Tuning a nanobody against Cas2

The starting design is a nanobody that sits against a helix and a strand of its target, the CRISPR-associated endoribonuclease Cas2 from Cytophagales. All structures and outcomes here are computed predictions, and real binding may differ.

Target sequence: MLYLASYDIENDKLRLKVANSLLAAGLERLQRSVFVGTLDDGGQQRLLTEINRYLLDADPAGTQFMLMPLAEAYARKTDWLGHGPPDWTYHCHQALTLII

Starting nanobody: QVQLVESGGGVVQAGGSLRLSCAASGSPVRFLIVAWYRQAPGNVRRLVAAINFIRDTTNYEDSVRGRFTISRDNAENTVSLQMNSLKPEDTAIYYCNVLLQVLETGAFIISWGQGTQVTVSS

Co-folded model of the target and the binder:
């Protein structure tokens, strides 16, 4: 399933750990603290467990992480200002098929 | 967006009781994991009690076992910590920490409450 991940984390080391976990899970950075990509149920559960463990060390005030499912059709309708939209075909695993 | 609101703290005499609540406002949610932590002045934050709704398990720190009880109010979208037989050593800022799912969107959120002070006087 396609997911958007977003977070607000003040601690620099912890923020880096969360970003690295999202990259390792195959998500692409869209903005400083926003990632997108496809996860199966096992991948989603492992990612949430890992990030929850990191956030136990965080300063309680203002720390949040969100993982939101997206419908591909509605993600493609997103309005963008500034940098262009992400490669939705790649993030929905269609780009890997076309490349190979 | 979902906001966590902690309530129920205050000042109480030793032997008294307090009930802390952690409520998710905004949209209906499903709590998956809820934990209460506390931090006394000059000390590290420590786990007090946790409930895992997926595994249906509950854990308590040894010093609070039998005195504190986690509960859920399905109608109010809240989780509570009932604290009985309070001791001066229970004085701390108490924090709720959650992993929840927003029912309308399916989003998973990991968040902390802002903390609530509990003071137990002799």
């Amino acid at each position: 399933m396609l997911y958007l991940a977003s977070y607000d984390i003040e601690n620099d080391k912890l923020r880096l750990k969360v970003a690295n976990s999202l990259l390792a899970a195959g998500l692409e950075r869209l903005q400083r603290s926003v990632f997108v990509g496809t996860l199966d149920d096992g991948g989603q559960q492992r990612l949430l467990t890992e990030i929850n463990r990191y956030l136990l060390d965080a300063d309680p005030a203002g720390t949040q992480f969100m993982l939101m499912p997206l419908a591909e059709a509605y993600a493609r309708k997103t309005d963008w200002l500034g940098h262009g939209p992400p490669d939705w075909t790649y993030h929905c695993h269609q780009a890997l098929t076309l490349i190979i | 967006q979902v906001q966590l609101v902690e309530s129920g703290g205050g000042v109480v005499q030793a032997g008294g009781s307090l009930r802390l609540s952690c409520a998710a406002s905004g949209s209906p949610v499903r709590f998956l994991i809820v934990a209460w932590y506390r931090q006394a002045p000059g000390n590290v934050r420590r786990l007090v009690a946790a409930i895992n709704f997926i595994r249906d398990t509950t854990n308590y720190e040894d010093s609070v076992r039998g005195r504190f009880t986690i509960s859920r109010d399905n109608a109010e979208n809240t989780v509570s910590l009932q604290m009985n037989s309070l001791k001066p050593e229970d004085t701390a800022i108490y924090y709720c920490n959650v992993l929840l799912q927003v029912l309308e969107t399916g989003a998973f959120i990991i968040s902390w409450g802002q903390g609530t002070q509990v003071t137990v006087s002799s």

Residues are numbered sequentially along each chain, with no antibody numbering scheme. The nanobody's CDR3 loop runs alongside the target strand, with backbone hydrogen bonds from F108 to target L67 and from I110 to target F65. These side chains face the target helix, F108 against Q44 and L48, and I110 against I51, N52 and L55, as well as F65 on the strand. Nanobody A107 and I109 lie over target M68, M66 and Q64, while framework residues Y37, R45, Y95 and W112 gather around the end of the helix and the loop after it.

Each candidate mutates the baseline, meaning the best design so far.

1. What happens with N to K at position 97, A to S at position 107 and F to Y at position 108? The result is a large predicted loss. The model can no longer place the nanobody reliably, so there are no new contacts to read. Previously, N97 grazes target N52 and L56, A107 rests on target M68, and F108 lies against target Q44 and L48. Each mutation adds charge or polarity beside a greasy side chain, but none can be singled out.

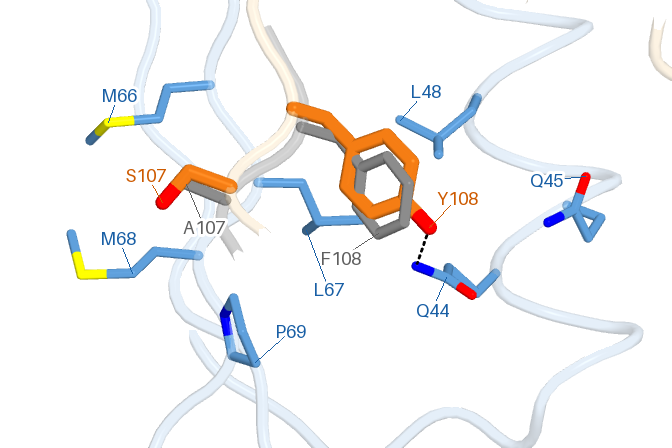
Mutations F108Y and A107S near target Q44, L48 and M68, with old side chains gray, new ones orange and target residues blue. In every panel, a dashed line is a polar contact in that particular model; the text counts only contacts that most of the models share.

2. How does the design respond to F to V at position 108, I to F at position 110 and S to Q at position 111? It underperforms badly in silico, with no dependable binding mode. Valine shortens the reach toward target L48, phenylalanine puts a ring where isoleucine fits between helix and strand, and glutamine enlarges a residue that just brushes target T63 and Q64. Any of these could spoil the fit.

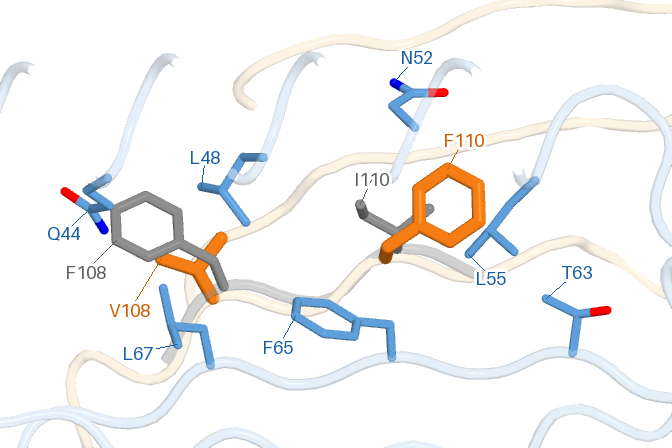
Mutations I110F and F108V with target L48, N52, L55 and F65.

3. What does F to Y at position 108 do alone? The predicted effect is neutral, and the baseline stays. Tyrosine keeps the ring contacts with target Q44 and L48 and the backbone bond to L67, and adds a hydrogen bond to Q44. That bond may only repay the cost of taking the groups out of water. The first candidate's loss therefore seems to require at least one of its other mutations.

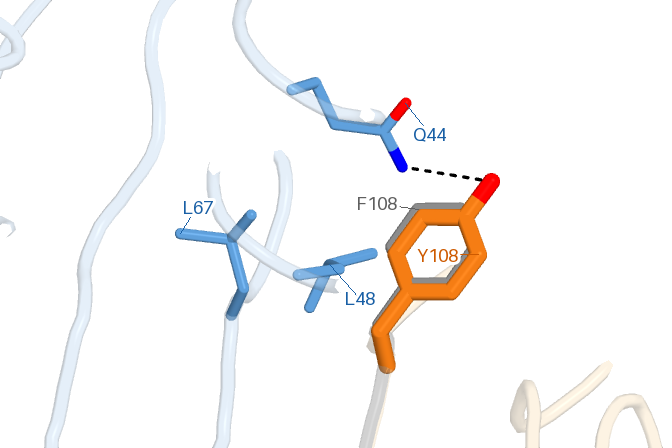
Mutation F108Y beside target Q44, L48 and L67.

4. What about N to D at position 52 with I to L at position 109? This pair brings a predicted gain and becomes the baseline. Nanobody position 52, in CDR2, has no lasting contact with the target in either form. L109 keeps the contact with target Q64 but gives up the one with M66. The contacts don't explain the gain, and neither mutation can claim it alone.

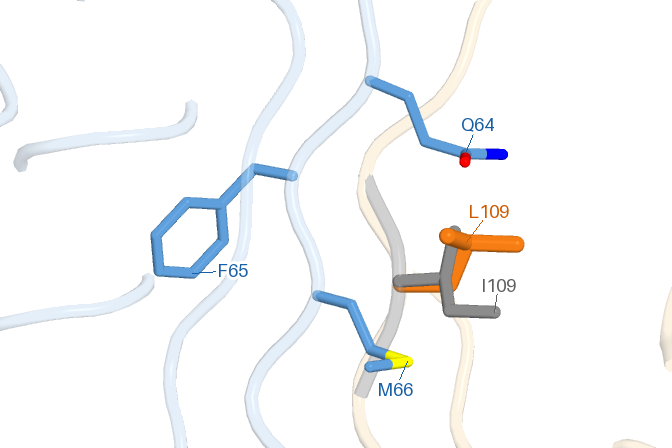
Mutation I109L next to target Q64, F65 and M66.

5. What comes of N to H at position 97, V to L at position 102 and L to I at position 109? The modelled interaction gets stronger, and all three carry forward. Where asparagine only skims the helix, H97 hydrogen-bonds to target N52 and leans on L55 and L56, a plausible match for a ring that is both flat and polar. The restored I109 recovers target M66, while position 102 stays out of the interface. Nanobody V2 also picks up a hydrogen bond through its backbone to target Q64. This candidate cannot separate the contributions.

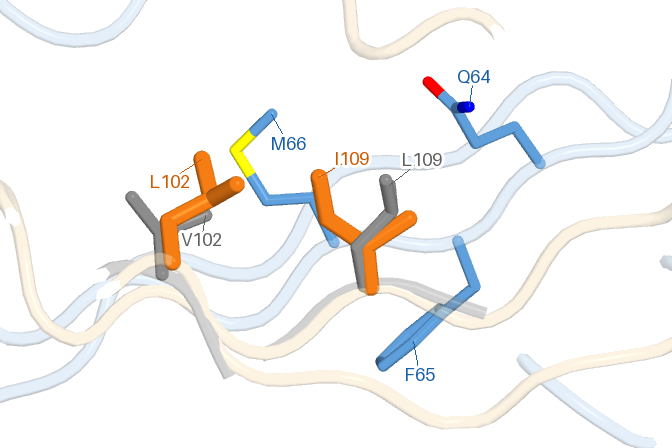
Mutations L109I and V102L, shown with target Q64, F65 and M66.

6. How do G to N at position 106, F to Y at position 108 and I to R at position 109 fare together? They are expected to reduce affinity sharply, and the model finds no convincing placement. Since the tyrosine is tolerated alone on the starting design, suspicion falls on the others. Arginine puts a charge where I109 covers target Q64 and M66, and asparagine may restrict the loop where G106 passes target L67 and P69.

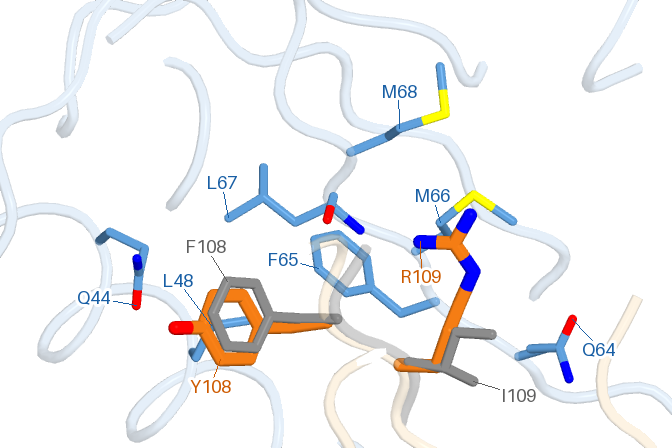
Mutations F108Y and I109R laid onto the baseline's pose, near target Q44, L48, Q64 and M66.

7. What is the effect of T to W at position 105, A to E at position 107 and F to T at position 108? The predicted effect is strongly negative, leaving the complex too uncertain to interpret. Threonine removes the ring from target Q44 and L48, glutamate brings a charge to target M68, and tryptophan adds bulk where T105 only grazes target P69. The first two look like poor matches for nonpolar partners, though that is an inference.

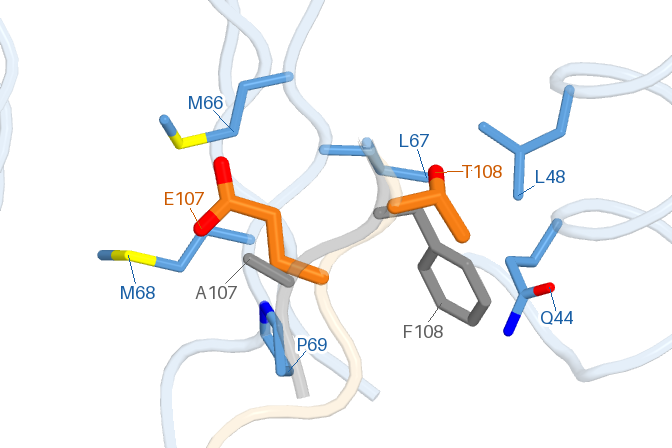
Mutations F108T and A107E laid onto the baseline's pose, near target Q44, L48 and M68.

8. What does L to H at position 99 do? This single mutation causes a large predicted loss. In the baseline, L99 sits against target L48, and with histidine the model no longer settles on an arrangement. The leucine pairing probably helps seal the hydrophobic patch that nanobody F108 also covers, and a rigid, polar ring may suit neither its shape nor its chemistry.

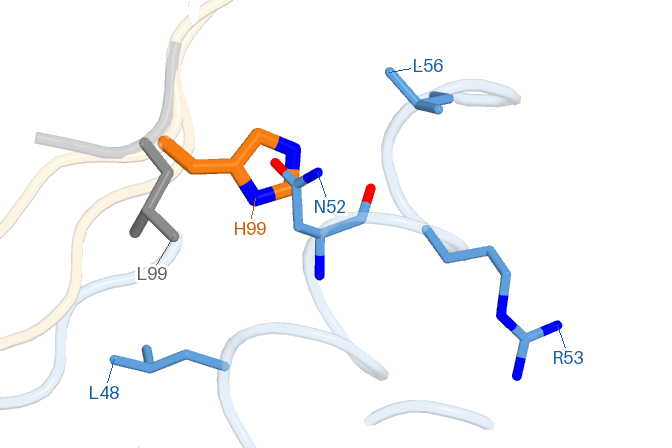
Mutation L99H laid onto the baseline's pose, with target L48, N52, R53 and L56.

9. What follows from I to L at position 33 and I to T at position 110? The candidate underperforms by a wide margin in silico, and its placement is unreliable. I33, in CDR1, has only a glancing contact with target N52, whereas I110 nestles among target I51, N52, L55 and F65. A shorter side chain carrying a hydroxyl into that mostly oily pocket is the likelier cause, but the mutations are not separated.

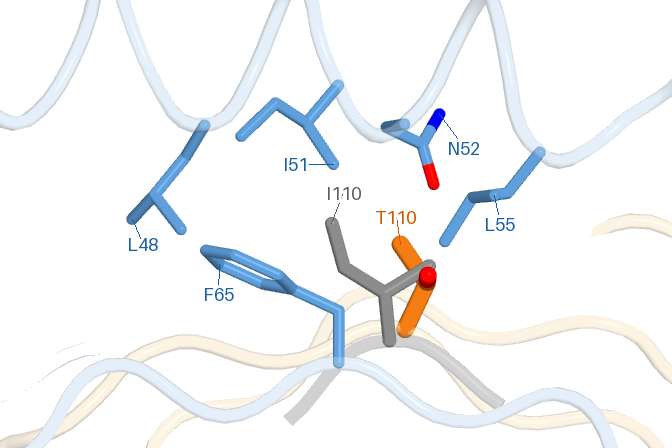
Mutation I110T laid onto the baseline's pose, among target I51, N52, L55 and F65.

10. And I to A at position 110, with nothing else changed? The modelled interaction gets weaker. Alanine preserves the backbone hydrogen bond to target F65 but loses the side-chain contacts with I51, N52, L55 and F65. The strand pairing thus survives, and the loss most likely reflects the space that a methyl group leaves empty.

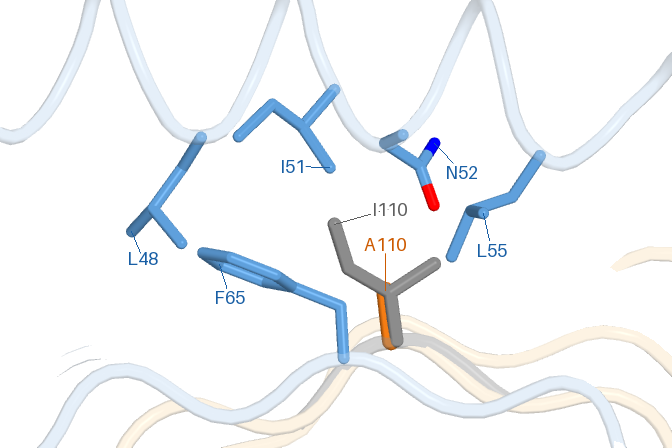
Mutation I110A facing target I51, N52, L55 and F65.

11. Where do G to N at position 106, F to R at position 108 and I to S at position 110 lead? They lead to a large predicted loss, with no trustworthy structure for the complex. Serine should leave the pocket by target L55 and F65 underfilled, much as alanine does, while arginine replaces the ring beside target L48 with a charged chain. The share owed to each, or to losing the glycine, is unknown.

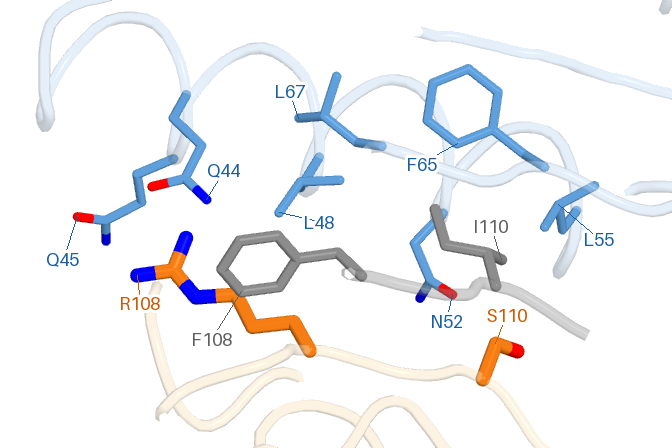
Mutations I110S and F108R with target Q44, L48, L55 and F65.

12. How does F to Q at position 108 compare? It is expected to reduce affinity. Glutamine still reaches target L48 and keeps the backbone bond to L67, but the contact with Q44 disappears. Since tyrosine is tolerated here, the problem seems to be less the arrival of a polar group than the removal of a broad aromatic surface.

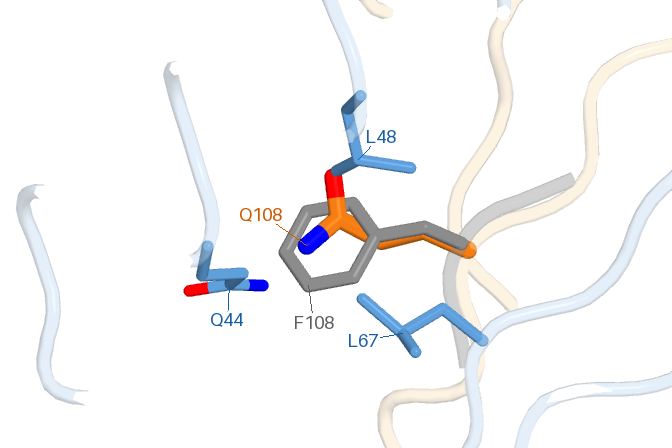
Mutation F108Q beside target Q44, L48 and L67.

13. What happens on reverting H to N at position 97? The predicted effect is negative. Asparagine gives up the hydrogen bond to target N52 and the close fit against L55 and L56, retaining only a faint touch on N52 and L56. This isolates the histidine's value and supports it as a contributor to the fifth candidate's gain.

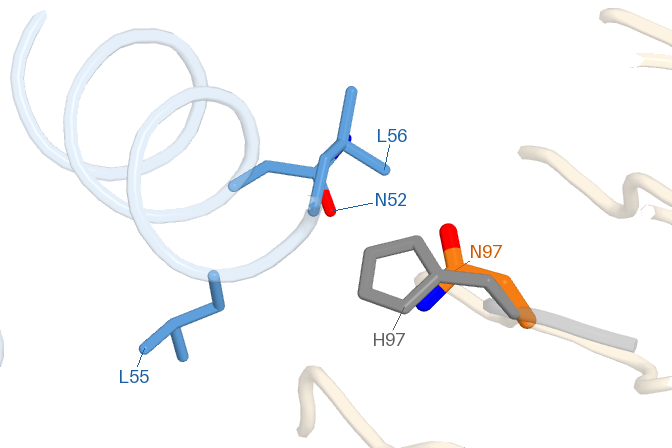
Mutation H97N near target N52, L55 and L56.

14. What about H to F at position 97, F to Y at position 108 and I to F at position 110? The modelled interaction gets much weaker. The nanobody moves to a different position on the target. F97 still meets target L55 and L56 but cannot hydrogen-bond to N52. F110 trades its side-chain contacts with target I51 and F65 for target L48 and L98, and Y108 loses Q44 and L48, although both backbone bonds persist. An oversized ring at 110 may be displacing the loop, but the missing histidine could matter too.

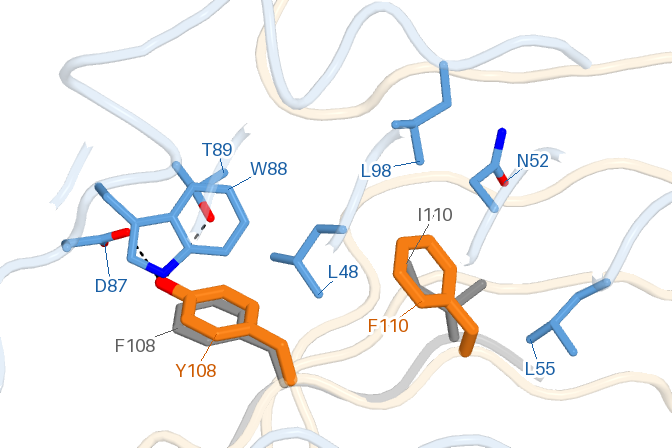
Mutations I110F and F108Y with the old nanobody laid onto the new pose, near target L48, N52, L55 and L98.

15. How does the design take F to L at position 108 with I to T at position 109? It underperforms heavily in silico. L108 holds on to target L48 and the backbone bond to L67 but lets go of Q44, while T109 keeps target Q64 and loses M66. Shrinking both neighbours probably thins the coverage on both faces of the paired strands. Lost contact with M66 is unlikely to be the whole story, since the fourth candidate also lacks it.

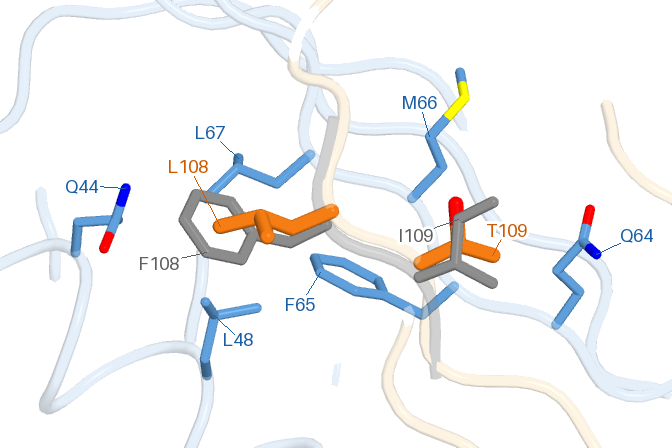
Mutations F108L and I109T with target Q44, L48, Q64 and M66.

16. What does G to F at position 106 change? No real change in affinity is expected, and glycine stays. Phenylalanine turns a passing brush with target L67 and P69 into a firm contact with P69. Aromatic rings often sit well on proline, but at this edge of the interface the benefit may be small or offset by lost flexibility.

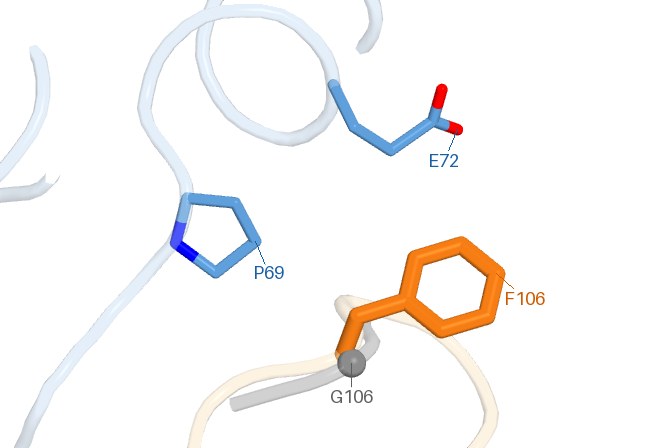
Mutation G106F near target P69 and E72.

17. What is the result of L to N at position 32? The candidate outperforms the baseline in silico and replaces it. This CDR1 residue makes no persistent contact with the target before or after, so the contacts offer no explanation. An indirect effect on the nanobody's own loops is possible.

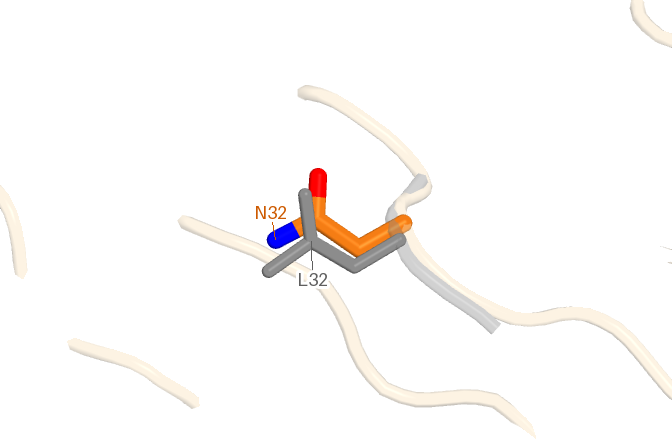
Mutation L32N, with no target residue close enough to be drawn.

18. How do I to T at position 54 and T to S at position 105 affect things? The modelled interaction holds about steady, and neither is adopted. Position 54, in CDR2, stays clear of the target, and serine at 105 skims target P69 just as threonine does. There seems to be little interface here to gain or lose.

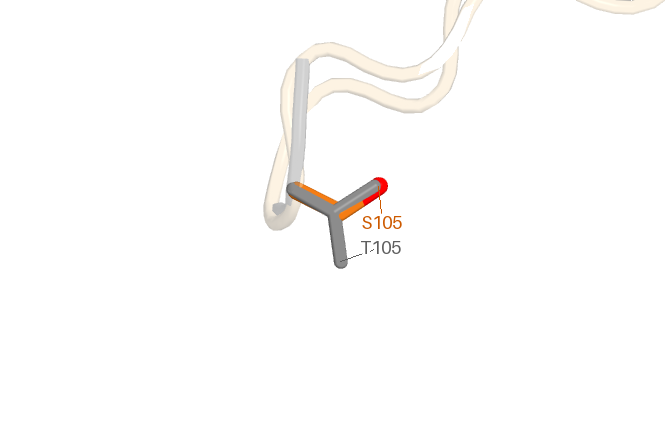
Mutation T105S, with no target residue close enough to be drawn.

19. What does I to T at position 54 do by itself? The predicted effect is neutral, so the baseline is retained. Neither side chain engages the target, which fits the previous result and suggests that no large opposing effects are hidden in that pair.

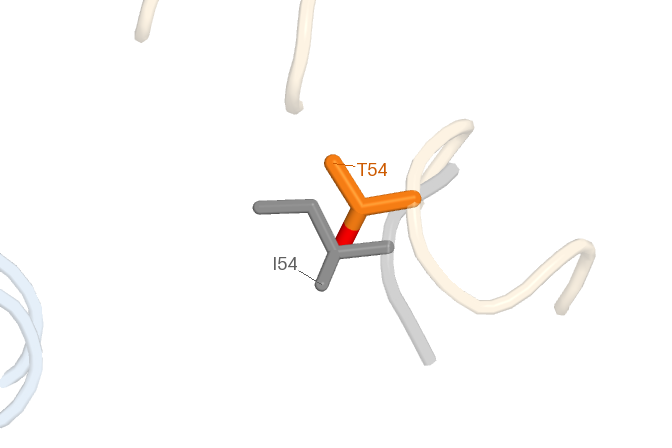
Mutation I54T, with no target residue close enough to be drawn.

The best design overall is the seventeenth candidate, a large predicted gain over the start with a confidently modelled interface. It carries L to N at position 32, N to D at position 52, N to H at position 97 and V to L at position 102. Its S111 also hydrogen-bonds to target Q64.

Final nanobody: QVQLVESGGGVVQAGGSLRLSCAASGSPVRFNIVAWYRQAPGNVRRLVAAIDFIRDTTNYEDSVRGRFTISRDNAENTVSLQMNSLKPEDTAIYYCHVLLQLLETGAFIISWGQGTQVTVSS

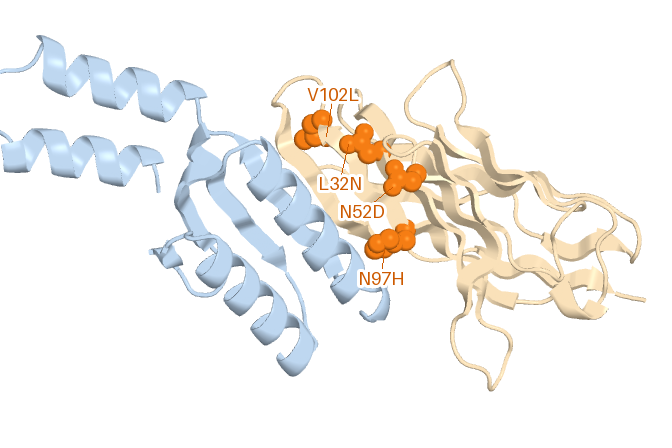
The final complex, with the target pale blue, the nanobody pale orange and the side chains that differ from the start as orange spheres.

For this target, the predictions favor a CDR3 that pairs its backbone with target F65 and L67 and covers the neighbouring helix with well-fitted, mostly hydrophobic side chains. Position 110 does best with isoleucine, filling the pocket of target I51, N52, L55 and F65. Position 108 prefers an aromatic ring, F or Y, over target Q44 and L48. Leucine suits position 99, also against target L48, and histidine suits position 97, where it combines a hydrogen bond to target N52 with contact on L55 and L56.

Around this core, the favored designs have I or L at 109 and keep A107. They also retain framework Y37, R45, Y95 and W112 around the target's L55 to T63 stretch, though these residues are never varied. Asparagine at 32 helps in the model without a visible contact, while positions 54, 105 and 106 tolerate some substitutions without benefit.

The predictions argue most directly against emptying the pocket at 110, swapping the ring at 108 for glutamine, placing histidine at 99 or returning to asparagine at 97. Charged residues at 97 and 107 to 109, and a ring or hydroxyl at 110, also look risky, although they appear only alongside other mutations.